# Interface substitutions in a nanobody against a Strongylidae cystatin domain-containing protein

Target, the cystatin domain-containing protein: MVFLHFLVVLFAAAQGASGSDSIEATVISNQAYDPSMNDNHLQVFKNLLNDYIKTKKMSFKKNQVQEKVINVGGKFSLFYTLTNFDCNGFIDFAREGKSNARFVKTIKVKCGGKPETTIN

Starting nanobody (VHH): QVQLQESGGGLVQAGGSLRVSCAASGRTISDYAMAWFRQAPGKEREFLAAMFRNGGTYYGDSVRGRFTISRDYAKNSVDLQLDGLRPEDTAVYYCAAAESSGASLLEFFYDYWGQGTQVTVSS

Predicted structure:
Amino acid sequence: MVFLHFLVVLFAAAQGASGSDSIEATVISNQAYDPSMNDNHLQVFKNLLNDYIKTKKMSFKKNQVQEKVINVGGKFSLFYTLTNFDCNGFIDFAREGKSNARFVKTIKVKCGGKPETTIN
Amino acid sequence: QVQLQESGGGLVQAGGSLRVSCAASGRTISDYAMAWFRQAPGKEREFLAAMFRNGGTYYGDSVRGRFTISRDYAKNSVDLQLDGLRPEDTAVYYCAAAESSGASLLEFFYDYWGQGTQVTVSS
């Protein structure tokens, strides 16, 4: 299942941000964290994400996104650091993506000093 | 850490084929997600194709079915076969490598870049 959506949420996330632009997002998958399988899990997730991003016509600036594979509670997970993104826009993008993605168990989003948002 | 050098560009007639190659030195290509981008004058860099460390591939929509990414461990290179070339494929073709992430259509995920090779397609 891909993150399939037609909305312009990430477009809004790339525009008009002020103050702290740092977003930390943790994408927790339904797959076990397994060093021998993590590259395969990464390919599955990234192919889905790349397809989803294509539909959003996103425009990014240099050094806006970092991605890291991490272990969260025994689950294959991805940690993102995003800069110069609109927090509410990114949360809308994540909710949309999660609603159509069986691969993704939970997304946690932390923007600046704001309380963490959990998307199940 | 890794240094990338593209080659194989040149002039080709519309409908023709060309193979561009990205030779890596310093480190083995199996340590990286590898990608090809291109940039035409006055345009932003466009994603073409990528290869994950596990050998999986991902293609941009504009080139799916015409371009094929592959790797050659003996030469430590990642190649892009360009078939069915059109004048709008004229651009500088860039190779890129990412150490810390999977293959992405977003150029900002790639840590290392080659100098580029020019492909010119005449009508």

The site combines a helical stretch of the target, from Asp39 to Lys54, with a loop around Phe60 and a strand carrying Val65 and Glu67. The nanobody's CDR2 lies along the helix, while CDR3 reaches helix, loop and strand. Residues are numbered sequentially along each chain, not by an antibody scheme.

All structures and effects on binding are computed rather than measured. Each candidate is made from the best design so far, the baseline, and its substitutions are kept only if it improves on that design.

## CDR2 and CDR3 across the site

The first candidate is F52R+Y58T. Binder Phe52 rests on target Gln43 and Lys46, while binder Tyr58 lies against Asn47, Asn50, Asp51 and Lys54, hydrogen bonding to the last two. With this pair, the nanobody is predicted to end up binding far worse. It has no reliable placement, so new contacts are unknown. One possible cause is repulsion between the new arginine and target Lys46.

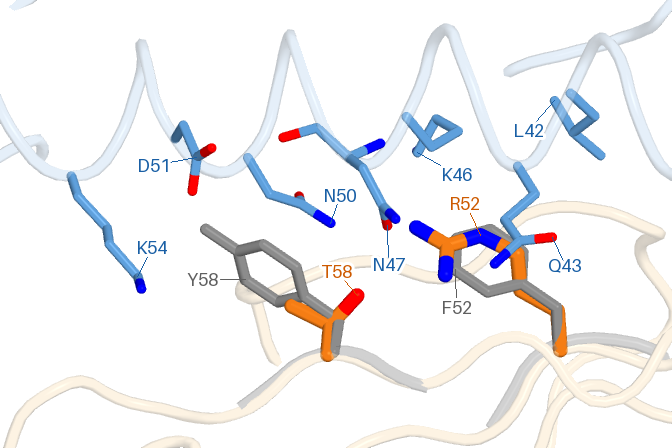
F52R+Y58T overlaid on the baseline pose near target Gln43, Lys46 and Asp51, with old side chains gray, new ones orange and target residues blue. These views use one predicted model apiece and draw its polar contacts as dashes; only those that persist from model to model count as bonds in the text.

R53K+F109N alters binder Arg53, which forms a salt bridge with target Asp39, and binder Phe109, which leans on target Glu67. The predicted effect on binding, judged against the baseline, is a reduction. Neither new residue keeps a steady contact. Positive charge alone seems insufficient to hold the bridge, and asparagine offers less packing surface than a ring.

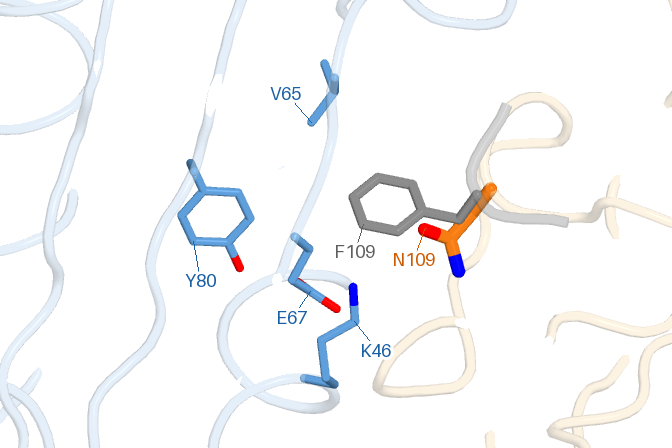
F109N beside target Val65, Glu67 and Tyr80.

In A103V+F108Y, the original alanine hydrogen bonds through its backbone to target Asn50, and the phenylalanine sits against target Phe60, Lys61 and Lys62. Taken together, the substitutions appear to strongly disfavor modelled binding. No dependable complex emerges, and added bulk at either position could be responsible.

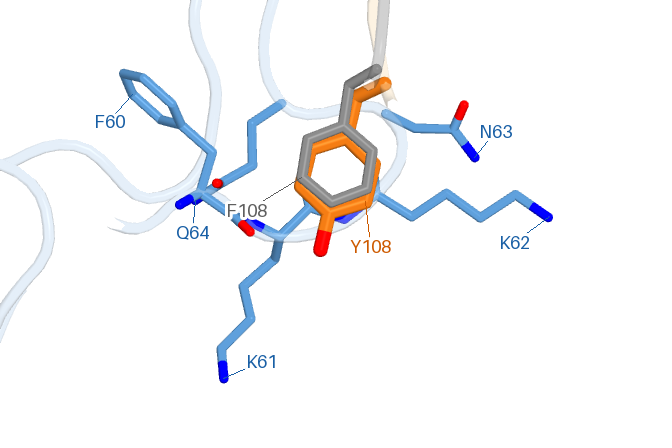
F108Y overlaid on the baseline pose beside target Phe60, Lys61 and Lys62.

T57I+Y58R replaces binder Thr57, which grazes target Gln43 and Asn47, and the neighboring tyrosine on the helix. Introduced into the baseline, it produces a large predicted loss in binding. The pose is uncertain, although arginine may be poorly suited to the vicinity of target Lys54.

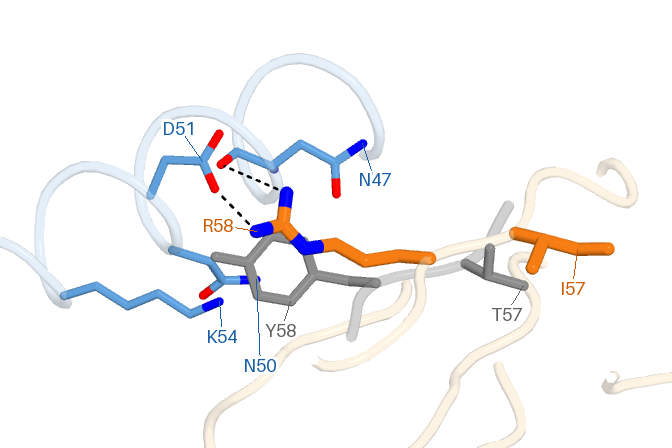
T57I+Y58R near target Asn47, Asn50, Asp51 and Lys54.

R53Q+G102A changes the arginine paired with target Asp39 and a glycine whose backbone hydrogen bonds to target Glu67. Modelling suggests that it severely hinders recognition of the target. No placement can be trusted, but glutamine cannot form a salt bridge, and alanine may restrict the CDR3 backbone.

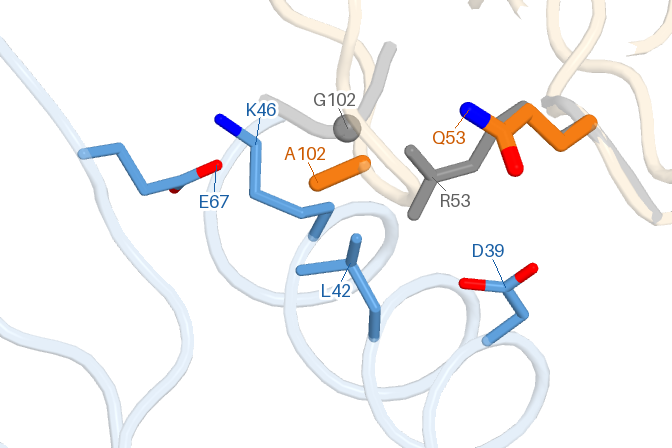
R53Q+G102A overlaid on the baseline pose near target Asp39 and Glu67.

N54K+F108I exchanges binder Asn54, hydrogen bonded to target Asn40 and Gln43, and binder Phe108, on the target's Phe60 loop. If both are introduced, the predicted verdict is improvement, and this candidate becomes the baseline. Binder Lys54 lies against target Asp39 and Asn40, hydrogen bonding to the latter, and binder Ile108 meets Phe60, Asn63 and Val65. Binder Glu44 gains a salt bridge to target Lys61, and binder Ser100 a hydrogen bond to the Glu67 backbone. Lysine plausibly suits the acidic Asp39, and isoleucine the nonpolar Phe60 and Val65, but their contributions cannot be separated.

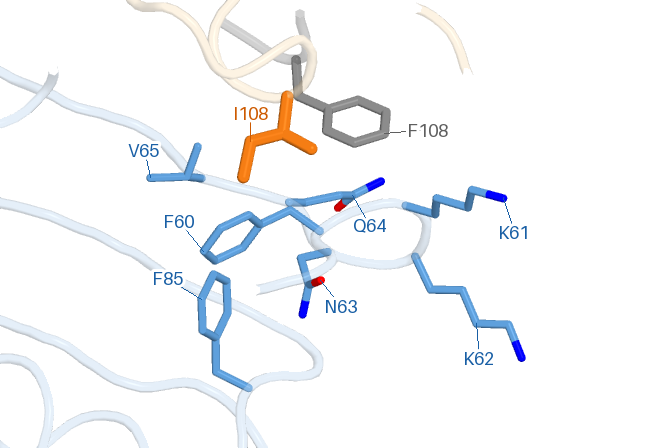
F108I among target Phe60, Asn63 and Val65.

## The helix around target Asn50 and Asp51

G56H+Y58F adds a side chain at binder Gly56, which skims target Gln43, and removes the hydroxyl of binder Tyr58, a residue hydrogen bonded to Asp51 and Lys54 of the target. The nanobody is expected to end up binding much worse. The histidine rests on Gln43, and the phenylalanine retains only Asn50. Binder Asp61 leaves target Lys54, and binder Ser100 and Gly102 lose their hydrogen bonds to Glu67, suggesting a wider shift of the interface.

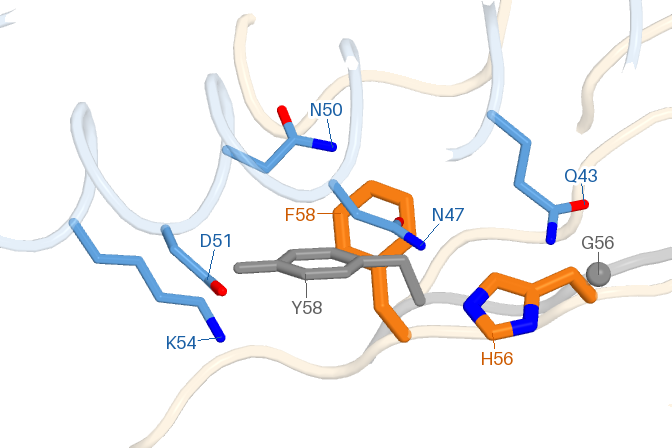
G56H+Y58F near target Gln43, Asn50, Asp51 and Lys54.

Y58Q+G102I replaces the same tyrosine and the glycine bonded to target Glu67. Its computed effect on binding, relative to the baseline, is a large reduction. The complex is poorly defined, possibly because a branched side chain does not fit at binder position 102.

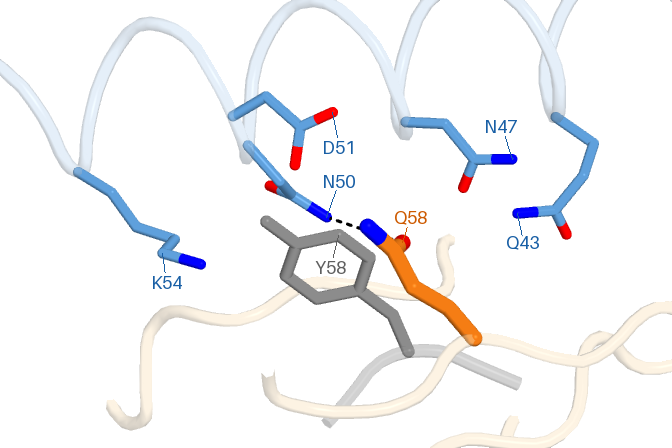
Y58Q beside target Asn50, Asp51 and Lys54.

Y58L+S101G again removes the tyrosine from the helix, along with a serine that rests on target Glu67. Taken as a pair, these appear to favor predicted binding, and both enter the baseline. Binder Leu58 only brushes Asn50 and Gly101 only brushes Leu42, while binder Tyr59 and Asp61 lose contacts with target Lys54. Binder Ser100 now packs against Glu67 and hydrogen bonds to its side chain instead of its backbone. Glycine may let CDR3 settle better, and the tyrosine's hydrogen bonds are evidently dispensable in this setting.

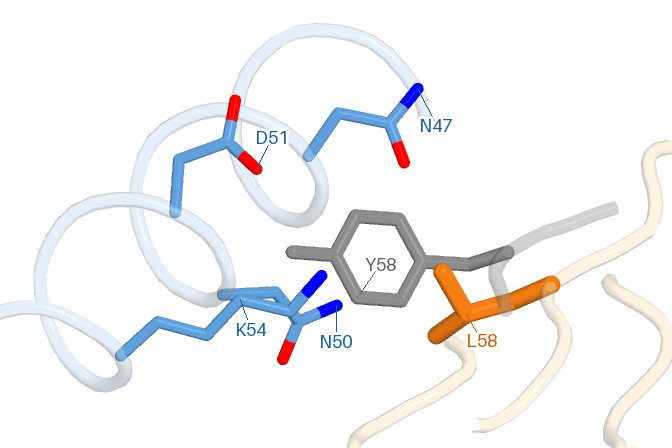
Y58L near target Asn47, Asn50, Asp51 and Lys54.

## The CDR3 footprint and its neighbors

K54T+I108Y alters binder Lys54, against target Asp39, and binder Ile108, against target Phe60, Asn63 and Val65. Placed in the baseline, it produces a steep loss in computed binding. No credible pose results. Both candidates with tyrosine at 108 fare badly, hinting that a large ring with a polar tip fits poorly, though neither isolates it.

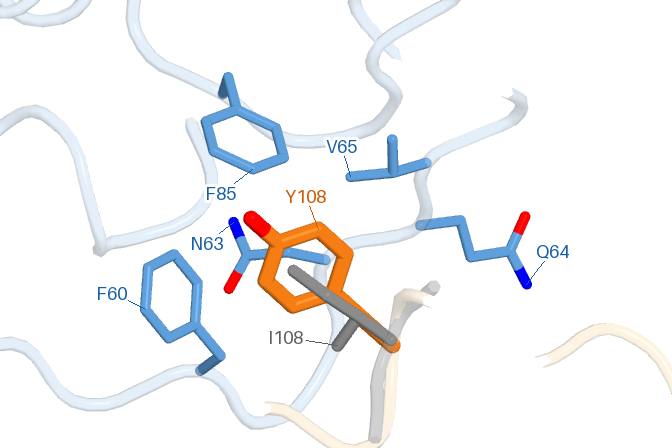
I108Y overlaid on the baseline pose near target Phe60, Asn63 and Val65.

In L105M+F109E, the original leucine contacts target Asn50 and Lys54, and the phenylalanine covers target Val65, Glu67 and Tyr80. The model suggests that the pair greatly hinders recognition. The binding geometry is unresolved, but glutamate would bring a negative charge near Glu67 and remove aromatic packing.

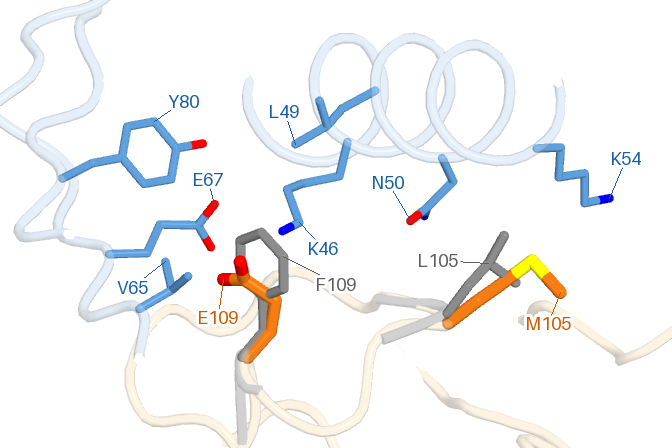
L105M+F109E overlaid on the baseline pose near target Asn50, Lys54, Val65 and Glu67.

S100T+F109Y adds a methyl to the serine bonded to target Glu67 and a hydroxyl to the ring beside Val65 and Tyr80. If these are introduced, the computed verdict is severe impairment. The nanobody cannot be placed with confidence. The strand may leave little room for even small additions.

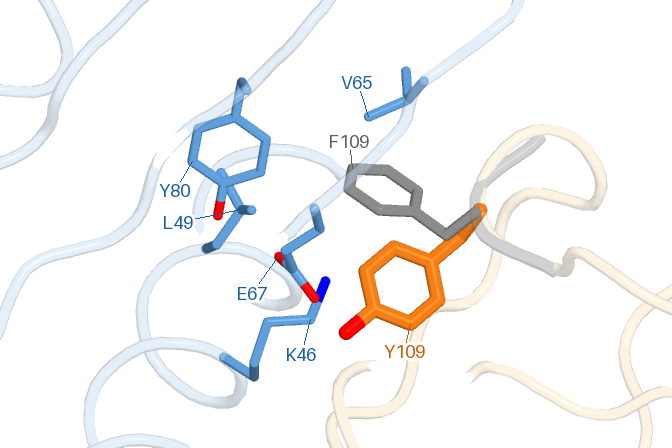
F109Y overlaid on the baseline pose near target Val65, Glu67 and Tyr80.

G56K+G101S replaces two binder glycines that lightly touch target Gln43 and Leu42, respectively. With these changes, the nanobody is predicted to end up binding far worse. The lysine packs against Gln43, the restored serine returns to Glu67, and binder Glu44 gains a hydrogen bond to target Ser59. These added contacts do not explain the loss, which may reflect a backbone preference for glycine at either position.

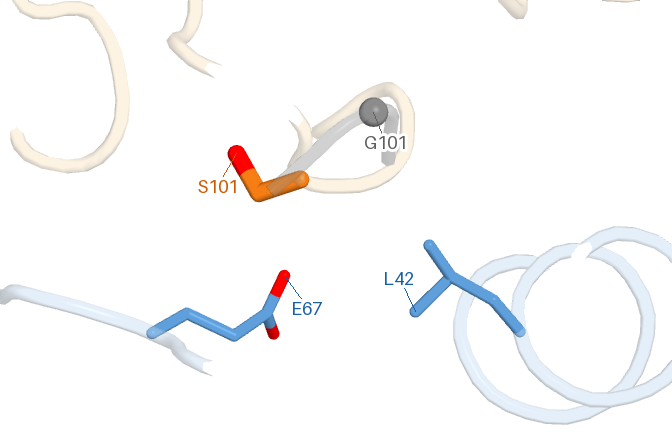
G101S near target Leu42 and Glu67.

F52I+L106K changes binder Phe52, on target Gln43, Lys46 and Asn47, and binder Leu106, on target Ile53 and Phe60. Judged against the baseline, the expected effect is a sharp reduction in binding. No convincing arrangement is found. Burying lysine's charge against two nonpolar residues is a plausible cost, as is losing the ring at 52.

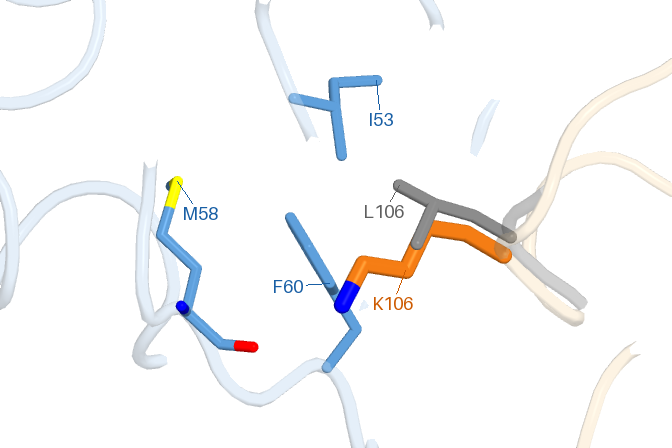
L106K overlaid on the baseline pose near target Ile53, Met58 and Phe60.

G56S+G102N gives side chains to binder Gly56, in glancing contact with target Gln43, and Gly102, now just reaching target Leu42 and Lys46. Together they appear to strongly disfavor predicted binding. The pose is unreliable. Every candidate replacing either glycine does poorly, consistent with tight space or backbone constraints.

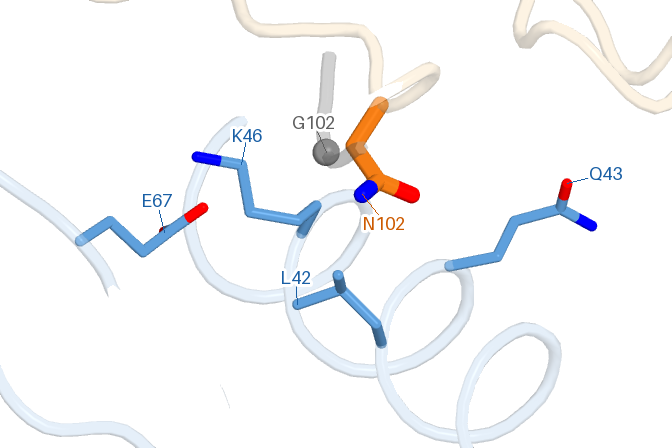
G102N near target Leu42, Lys46 and Glu67.

R53D+I108L reverses the charge of the residue bridged to target Asp39 and rearranges the branching of the one on Phe60, Asn63 and Val65. Introduced into the baseline, it produces a large loss in modelled binding. No well-defined complex remains. Repulsion between the two aspartates could account for this, so little can be concluded about leucine.

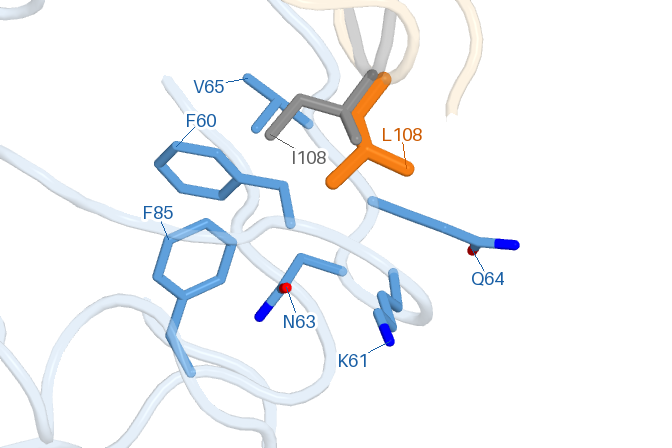
I108L overlaid on the baseline pose near target Phe60, Asn63 and Val65.

M34T+L105Y changes Met34 in CDR1, which has no steady target contact, and binder Leu105, which rests on target Asn50 and Lys54 with a backbone hydrogen bond to Asn50. The model suggests that the pair enhances recognition, and it is retained. Binder Thr34 likewise makes no steady contact. Binder Tyr105 keeps both packing partners and hydrogen bonds to the backbone of target Lys54 instead of to Asn50. Binder Ser104 gains a hydrogen bond to Asn50, while Phe109 loses its packing against target Glu67. Tyrosine's reach and hydroxyl offer a likely explanation, although an indirect effect of Thr34 is possible.

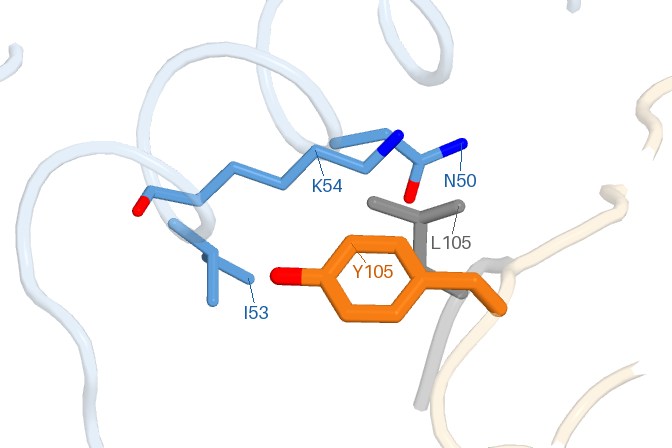
L105Y beside target Asn50, Ile53 and Lys54.

## The assembled interface

The best design carries M34T+N54K+Y58L+S101G+L105Y+F108I and is predicted to bind far better than the starting nanobody, with a confidently modelled interface.

Final sequence: QVQLQESGGGLVQAGGSLRVSCAASGRTISDYATAWFRQAPGKEREFLAAMFRKGGTLYGDSVRGRFTISRDYAKNSVDLQLDGLRPEDTAVYYCAAAESGGASYLEIFYDYWGQGTQVTVSS

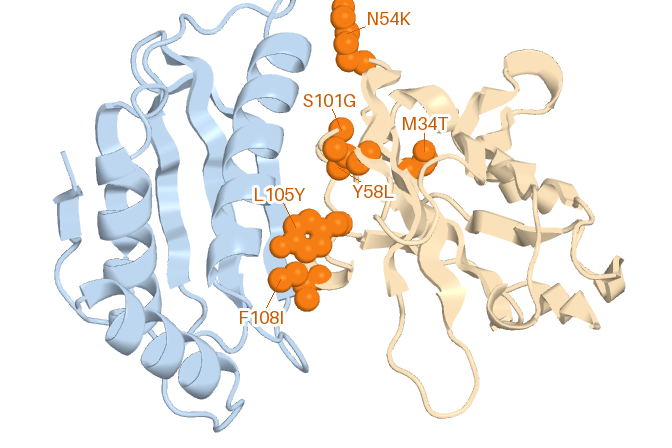
The final complex, with the target pale blue, the nanobody pale orange and side chains that differ from the start as orange spheres.

Because all substitutions come in pairs, preferences at single positions remain inferences. Along the target helix, the predictions favor binder Arg53 and Lys54 near Asp39, an aromatic residue at 52 against Gln43 and Lys46, and tyrosine at 105 against target Asn50 and Lys54. Binder Ser104 and the Ala103 backbone add hydrogen bonds to Asn50. On the target's nonpolar patch of Ile53, Phe60 and Val65, they favor the hydrophobic binder residues Leu106, Ile108 and Phe109, with a small hydroxyl side chain at 100 engaging target Glu67.

The predictions weigh against losing the binder's arginine at 53, placing charge at 106 or 109, using tyrosine at 108 or 109, and adding side chains to the glycines at 56, 101 and 102.